# A nanobody against a PqqD family protein

A tyrosine on one of the target's strands is the landmark of this site, with both the framework and CDR3 of the starting nanobody gathered around it. The target is a PqqD family protein from Bacillota, or possibly one domain of it, and the binder is a VHH of 122 residues. All structures and binding effects described here are predicted by computation, and none has been measured.

Target sequence: MKKMEKSIKIVRQDNGAVVFDKSTGIYFQTNDVGVYILECLSKDIDIKSIIEKIVSEFGINIKQAESDVKEFIKSLREVGLY

Starting nanobody: EVQLQASGGGFVQPGGSLRLSCAASGSTISTYDVGWFRQAPGKEREFVSAINSGGGGSSYYADSVKGRFTISRDNSKNTVYLQMNSLRAEDTATYYCAPLRRVGPLRVIEYWGQGTQVTVSS

Numbering is sequential along each chain and follows no antibody scheme. At the start, binder R45, I109 and W112 meet the tyrosine, target Y27. Binder I109 and R107 form backbone hydrogen bonds with target Y27 and Q29, while V103, P105 and L106 of CDR3 reach the target helix spanning E71 to V79. Every edit is made in the binder, on the running best, which is initially the starting design.

## CDR2, CDR3 and the strand face

Problem: What does A50V do in CDR2?

Solution: Predicted binding is about the same. Binder A50 only grazes target Q29, and valine finds no lasting partner, so its extra nonpolar bulk seems to go unused. Elsewhere, binder R107 gains a hydrogen bond to Q29 and E44 meets target K22, to no net benefit. The edit is not kept.

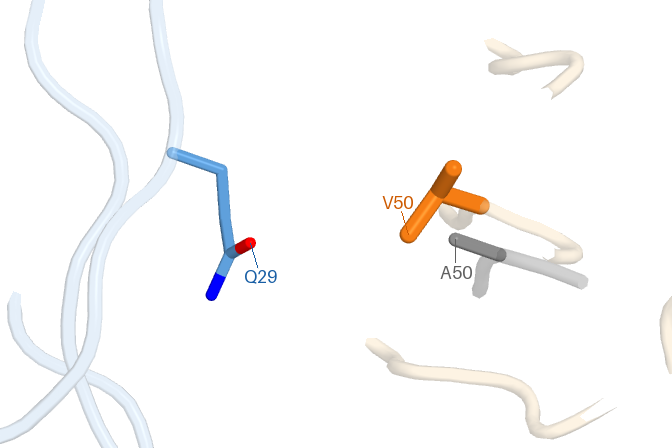
A50V near target Q29, with the old side chain in gray, the new one in orange and target residues in blue. Only one of the repeated predictions is pictured each time, with dashes for its possible hydrogen bonds; the text follows the consensus of the predictions, so the two can differ.

Problem: How does N52R + I109V, in CDR2 and CDR3, compare?

Solution: No real change is expected. Neither asparagine nor arginine at 52 engages the target steadily. V109 keeps isoleucine's backbone hydrogen bond and contact with target Y27, which suggests that the missing carbon matters little. Binder V108 also meets target F28, but the starting design remains the running best.

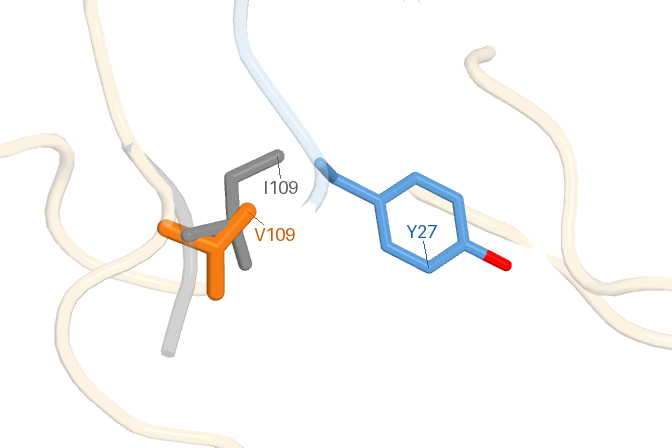
I109V beside target Y27.

Problem: What follows from A50Q + G104R + R107L?

Solution: This variant is predicted to bind more weakly and is dropped. Beforehand, binder A50 brushes target Q29, G104 brushes E71 and S75, and R107 pairs its backbone with Q29. The variant has no reliable modelled placement, so the loss cannot be traced to one edit.

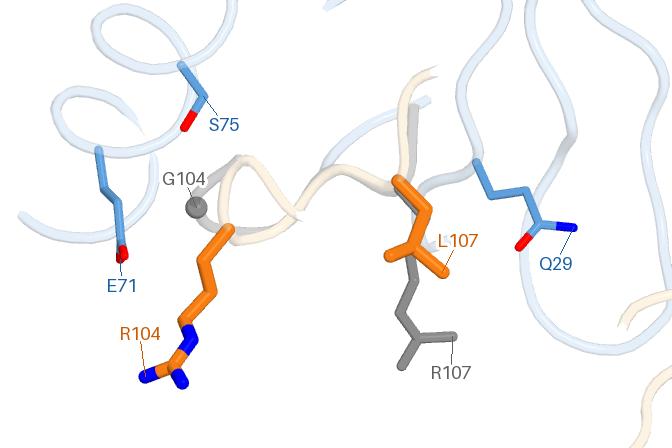
R107L and G104R with target Q29, E71 and S75.

Problem: What about A50Q + L100F, in CDR2 and CDR3?

Solution: The pair is expected to help. Binder Q50 hydrogen-bonds to target Q29, and F100 lies against that same residue, where leucine had no steady partner. An amide and a broad ring plausibly both suit a glutamine, though their shares cannot be separated. Binder V108 gains target F28, while F47 loses V18. Both edits enter the running best.

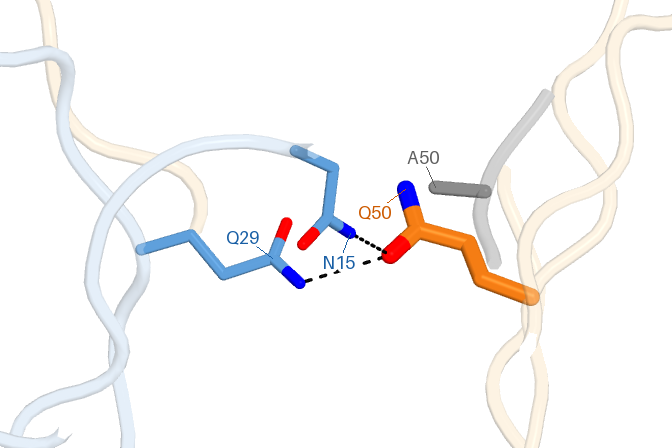
A50Q with target N15 and Q29.

## The helix face and position 50

Problem: How does P105I + R107Y in CDR3 fare?

Solution: Much weaker binding is predicted. Binder I105 keeps proline's contact with target F72, adds E71 and makes a backbone hydrogen bond to S75. Y107 retains the backbone bond to target Q29 and also rests against it. Binder V103 loses target S75, but F47, Y60 and F100 all gain contacts, so the contacts do not explain the drop. Neither edit is kept.

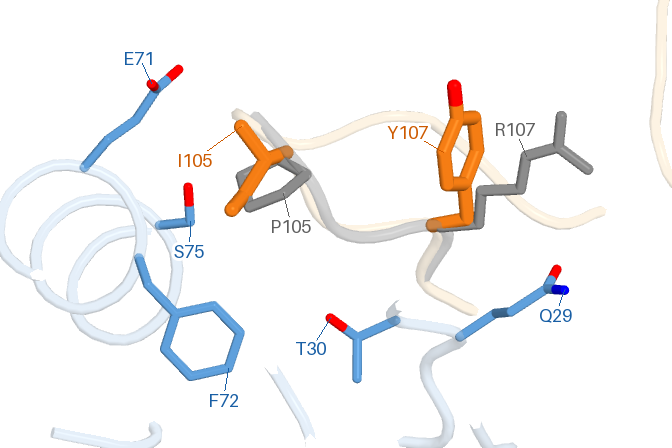
P105I and R107Y with target Q29, T30, E71, F72 and S75.

Problem: What is the effect of D33N + G104R + P105A, in CDR1 and CDR3?

Solution: The variant is predicted to bind more tightly and becomes the running best. Binder N33 hydrogen-bonds to target Q29, whereas aspartate had no steady contact. R104 stretches along target E71, K74, S75 and E78, forming salt bridges with the glutamates. A105 keeps target F72 and gains a backbone hydrogen bond to S75, perhaps because alanine has the backbone NH that proline lacks. Binder Q50 and Y60 also reach target Q13, and Y60 meets D14. No single edit can be credited.

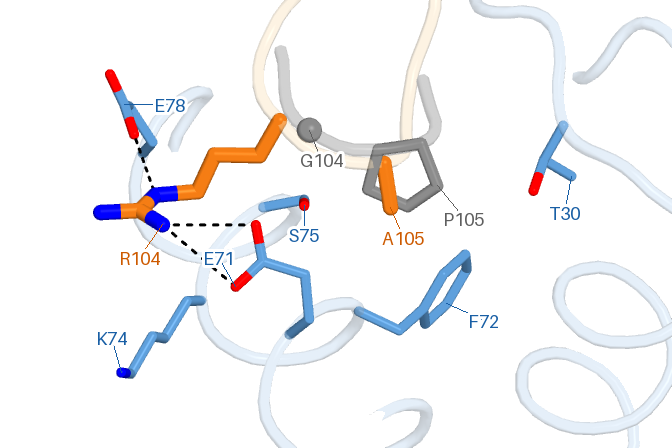
P105A and G104R with target T30, E71, F72, K74, S75 and E78.

Problem: What does Q50S do on its own?

Solution: It is expected to help, and it is carried forward. Binder Q50 hydrogen-bonds to target Q13 and Q29, whereas serine only skims V18 and Q29. The salt bridge from binder E44 to target K22 also disappears. Lost bonds cannot explain a gain, but a smaller side chain may leave its neighbours more room around Q29.

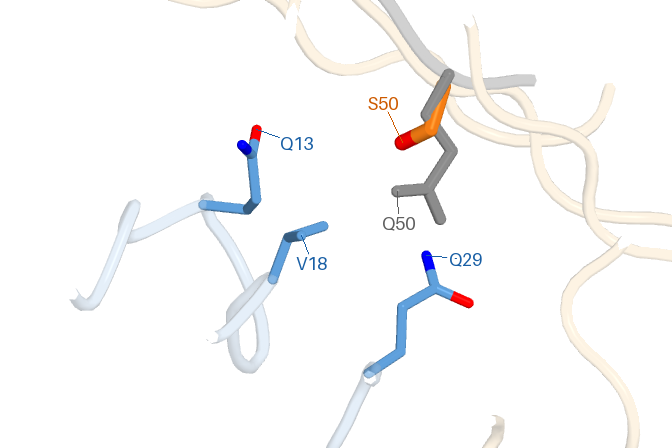
Q50S with target Q13, V18 and Q29.

Problem: What happens with R104G at the helix?

Solution: Predicted binding hardly moves. Glycine gives up the salt bridges to target E71 and E78 and stays only in faint contact with the helix. Binder L106 gains target L76, while V103 loses E78. Arginine's attraction may be offset by nearby target K74 and the cost of ordering a long side chain. R104 stays, although D33N or P105A now seems the likelier source of the earlier gain.

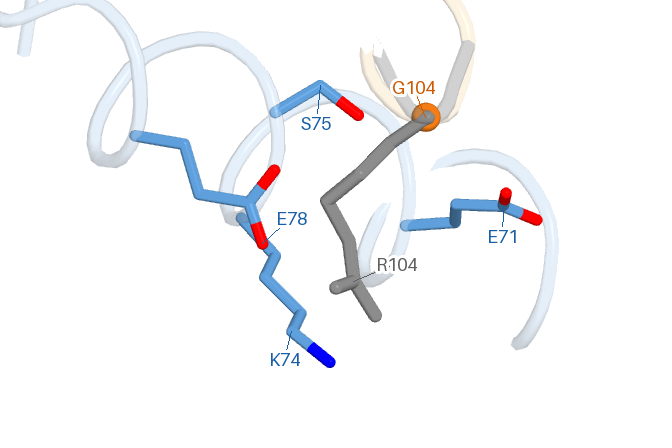
R104G with target E71, K74, S75 and E78.

Problem: How does V103Y in CDR3 compare?

Solution: This edit is expected to hurt. Tyrosine meets target E78 and V79 just as valine does. Binder F100 gains target Y27, but R104 loses its close fit against E71, so the larger ring may be nudging the loop out of position. Valine is retained.

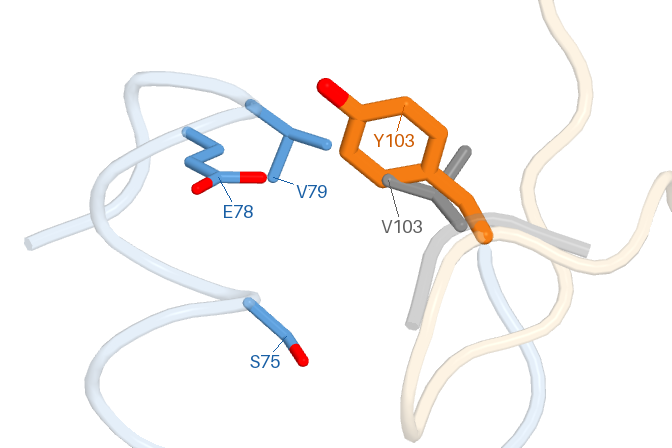
V103Y with target S75, E78 and V79.

Problem: What comes of S50G + R104Y?

Solution: Predicted binding falls sharply, and the pair is discarded. It removes serine's light contact with target V18 and Q29 and arginine's salt bridges on the helix, and no dependable complex emerges. Since glycine at 104 is tolerated, lost charge alone is an unlikely cause. The ring's bulk or added flexibility at 50 might be responsible.

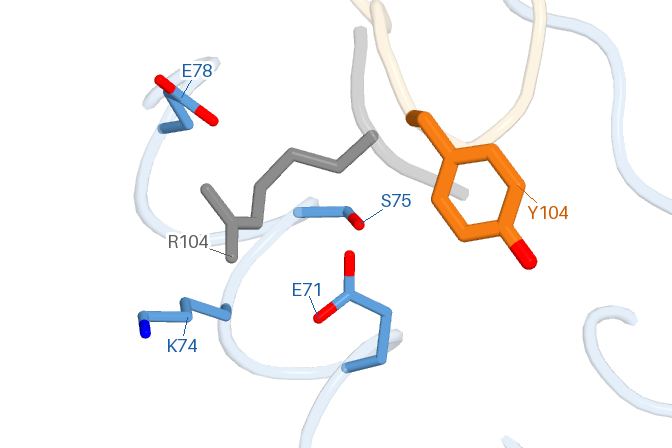
R104Y, laid onto the earlier design's pose, with target E71, K74, S75 and E78.

## CDR3 between strand and helix

Problem: What does R104H + V108L + I109L do?

Solution: The variant is predicted to bind far more weakly and is set aside. In the running best, binder R104 lies along the helix, V108 touches target F28 and V79, and I109 pairs with Y27. The new placement is too uncertain to read. Valine and isoleucine favor extended backbones, so the leucines may unsettle the strand pairing, though histidine could contribute.

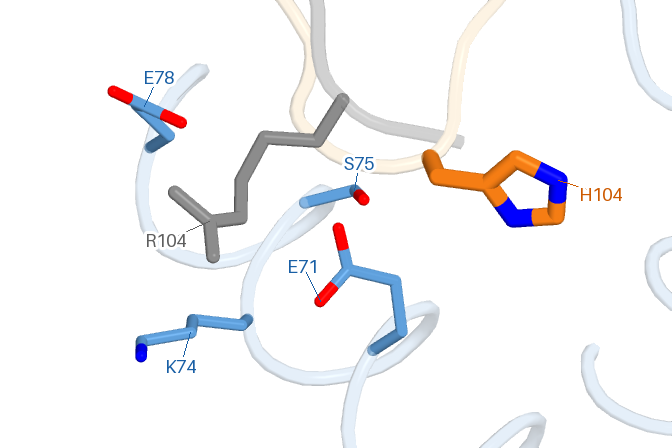
R104H, laid onto the earlier design's pose, with target E71, K74, S75 and E78.

Problem: How does S50Q + A105N + L106V fare?

Solution: It is expected to hurt greatly and is not kept. Binder Q50 regains hydrogen bonds to target Q13 and Q29, while N52 loses its own to Q29. N105 adds a hydrogen bond to target S75 but trades F72 for E71. V106 meets target F28, F72 and S75 as leucine does, with less reach. Restoring Q50 undoes an earlier gain, and thinner cover of the aromatic rings may add to the cost.

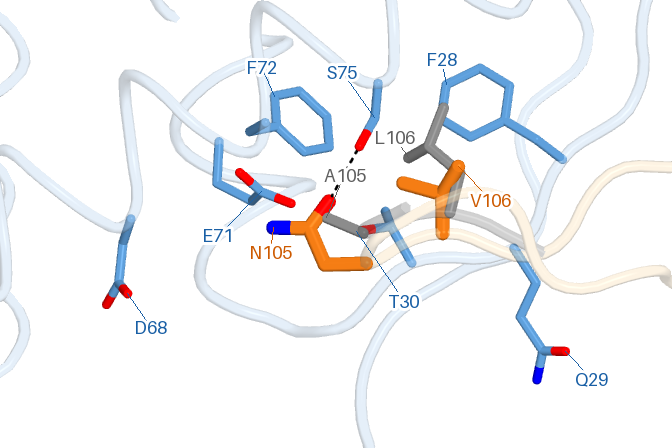
L106V and A105N with target F28, Q29, T30, D68, E71, F72 and S75.

Problem: What is the effect of L106W alone?

Solution: A large loss of binding is predicted, so leucine stays. Binder L106 sits among target F28, F72 and S75, where strand meets helix. With tryptophan, no trustworthy arrangement is found. The space probably suits a medium-sized nonpolar side chain and cannot take a rigid double ring.

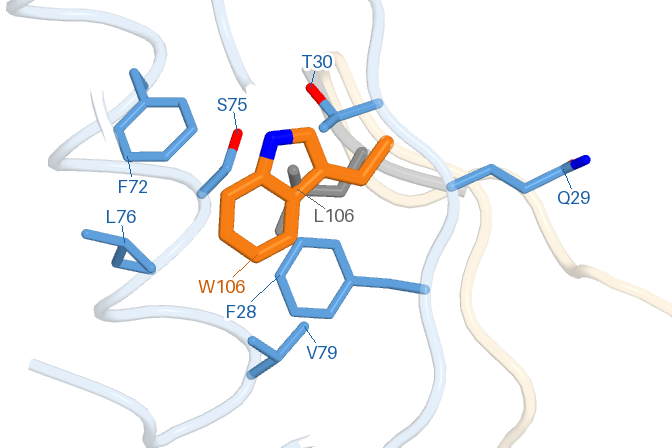
L106W with target F28, Q29, T30, F72, S75, L76 and V79.

Problem: What follows from F100Y + R107W + V108M?

Solution: The variant is expected to bind much more weakly and is dropped. Binder Y100 keeps target F28 and Q29 but loses V18, perhaps because its hydroxyl suits that nonpolar spot poorly. W107 preserves the backbone bond to target Q29, and M108 adds I26 to valine's F28 and V79. These modest shifts do not account for so large a loss.

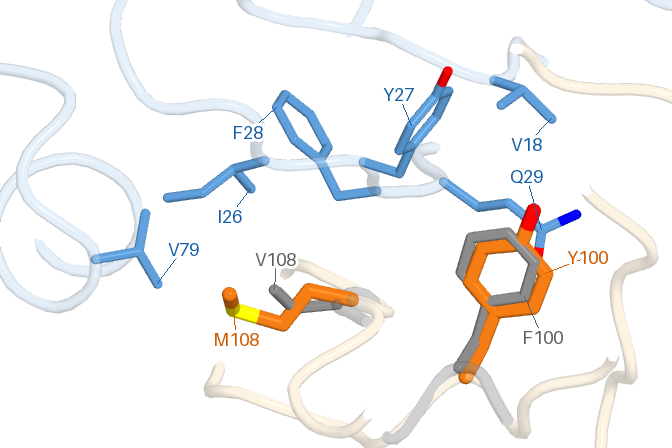
V108M and F100Y with target V18, I26, Y27, F28, Q29 and V79.

Problem: And what of F100H + V108M?

Solution: The prediction is for far weaker binding, and the running best stands. Binder F100 covers target V18, F28 and Q29, with V108 against F28 and V79, but the variant cannot be placed with any certainty. Histidine may be too polar for this patch. Methionine, shared with the previous variant, is equally suspect.

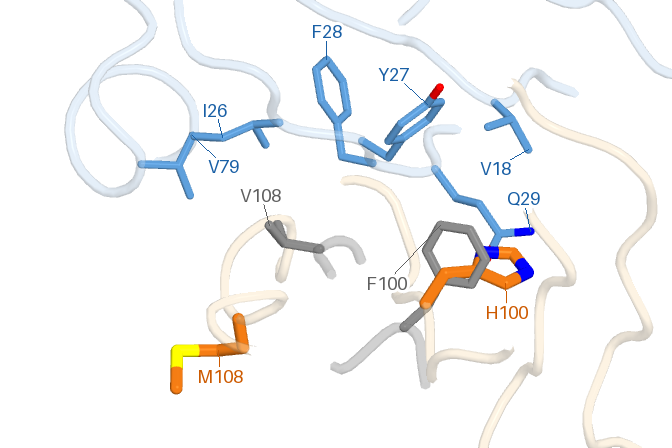
F100H and V108M, laid onto the earlier design's pose, with target V18, I26, Y27, F28, Q29 and V79.

Problem: How does N33D + V103W + L106D compare?

Solution: These edits are expected to hurt badly and are left behind. No credible complex is modelled, and each edit offers a possible reason. Binder position 33 loses the amide that bonds to target Q29, position 103 gains a large ring beside E78 and V79, and position 106 puts a charge where leucine meets F28 and F72.

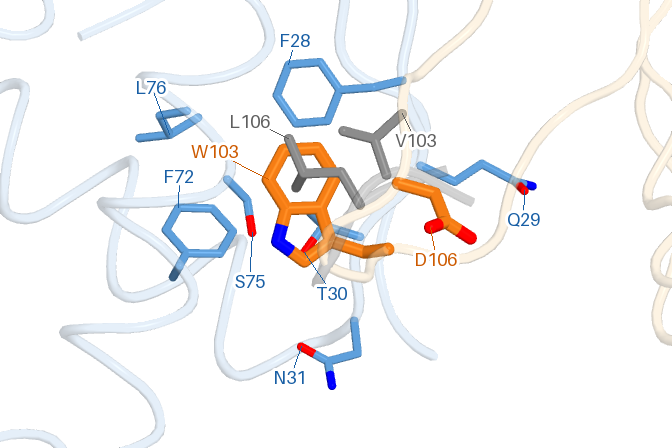
V103W and L106D, laid onto the earlier design's pose, with target F28, Q29, T30, N31, F72, S75 and L76.

Problem: What does N52H + R104Q + L106Y do?

Solution: Binding is predicted to weaken greatly, so none of the edits is kept. They replace binder N52, which bonds to target Q29, R104 on the helix and L106 beside target F28 and F72. The resulting placement is unreliable. Crowding by tyrosine would fit the result with tryptophan at 106, but it is not isolated here.

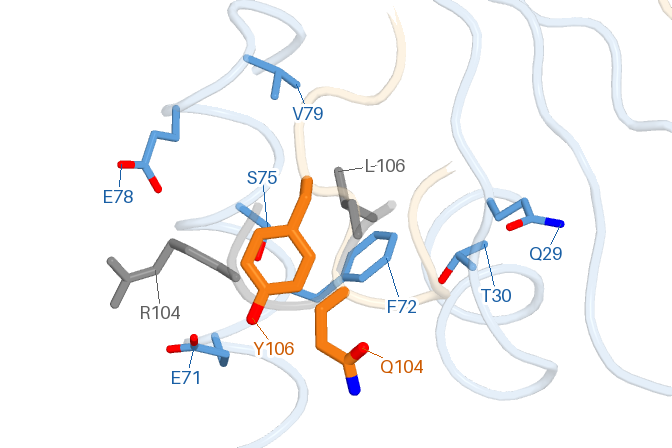
L106Y and R104Q, laid onto the earlier design's pose, with target Q29, T30, E71, F72, S75, E78 and V79.

Problem: What happens with F100S + R104K?

Solution: This variant is predicted to bind far more weakly, with no settled position on the target, and is not adopted. Lysine preserves the positive charge facing target E71 and E78, whereas serine removes the ring covering V18, F28 and Q29. Given that 104 tolerates glycine, F100S is the likelier cause.

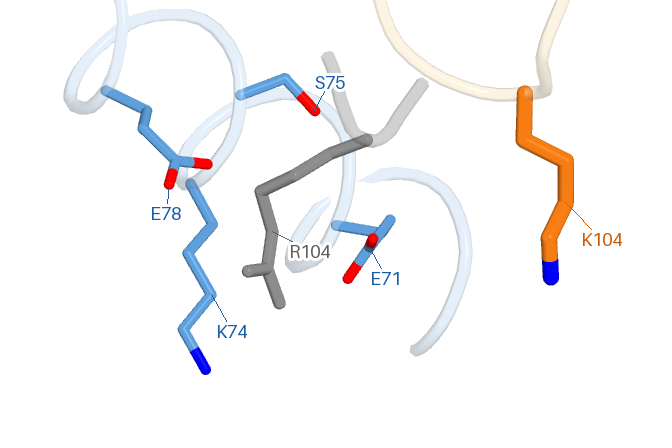
R104K, laid onto the earlier design's pose, with target E71, K74, S75 and E78.

## What this target wants

The overall best is the variant produced by Q50S, which differs from the start by D33N + A50S + L100F + G104R + P105A. It is predicted to bind far more tightly than the start, with a confidently modelled interface.

Final nanobody: EVQLQASGGGFVQPGGSLRLSCAASGSTISTYNVGWFRQAPGKEREFVSSINSGGGGSSYYADSVKGRFTISRDNSKNTVYLQMNSLRAEDTATYYCAPFRRVRALRVIEYWGQGTQVTVSS

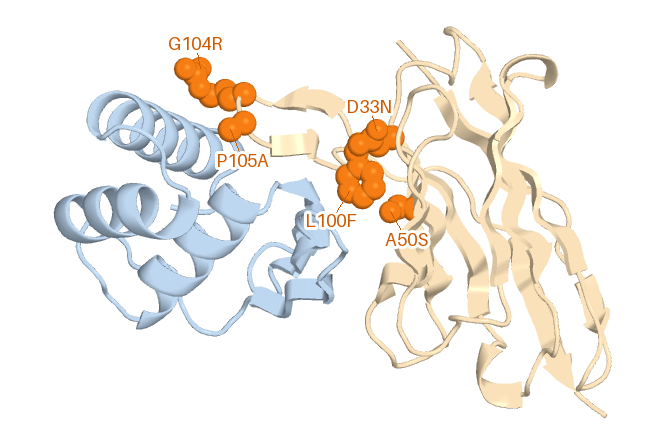
The whole final complex, with the target in pale blue, the binder in pale orange and side chains that differ from the start as orange spheres.

On the strand face, the predictions favor backbone pairing of binder R107 and I109 with target Q29 and Y27, supported by framework F37, R45 and W112 around Y27. They favor small amides at binder 33 and 52 to hydrogen-bond with Q29, and serine over glutamine at 50.

Between strand and helix, they favor nonpolar side chains of closely matched size: phenylalanine at 100 over target V18, F28 and Q29, leucine at 106 against F28 and F72, and valine at 103 and 108 beside V79. Alanine at 105 touches target F72 and bonds to S75 through its backbone. At 104, arginine and glycine do about equally well, so the salt bridges appear optional.

The clearest things to avoid are tryptophan at 106 and tyrosine at 103, each predicted to hurt on its own. Polar replacements at 100 and substitutions at 107 or 108 also fare poorly, though only ever alongside other edits. Overall, the predictions favor a close fit around target F28, Q29 and F72, and extra bulk or added hydrogen bonds are no guarantee of improvement.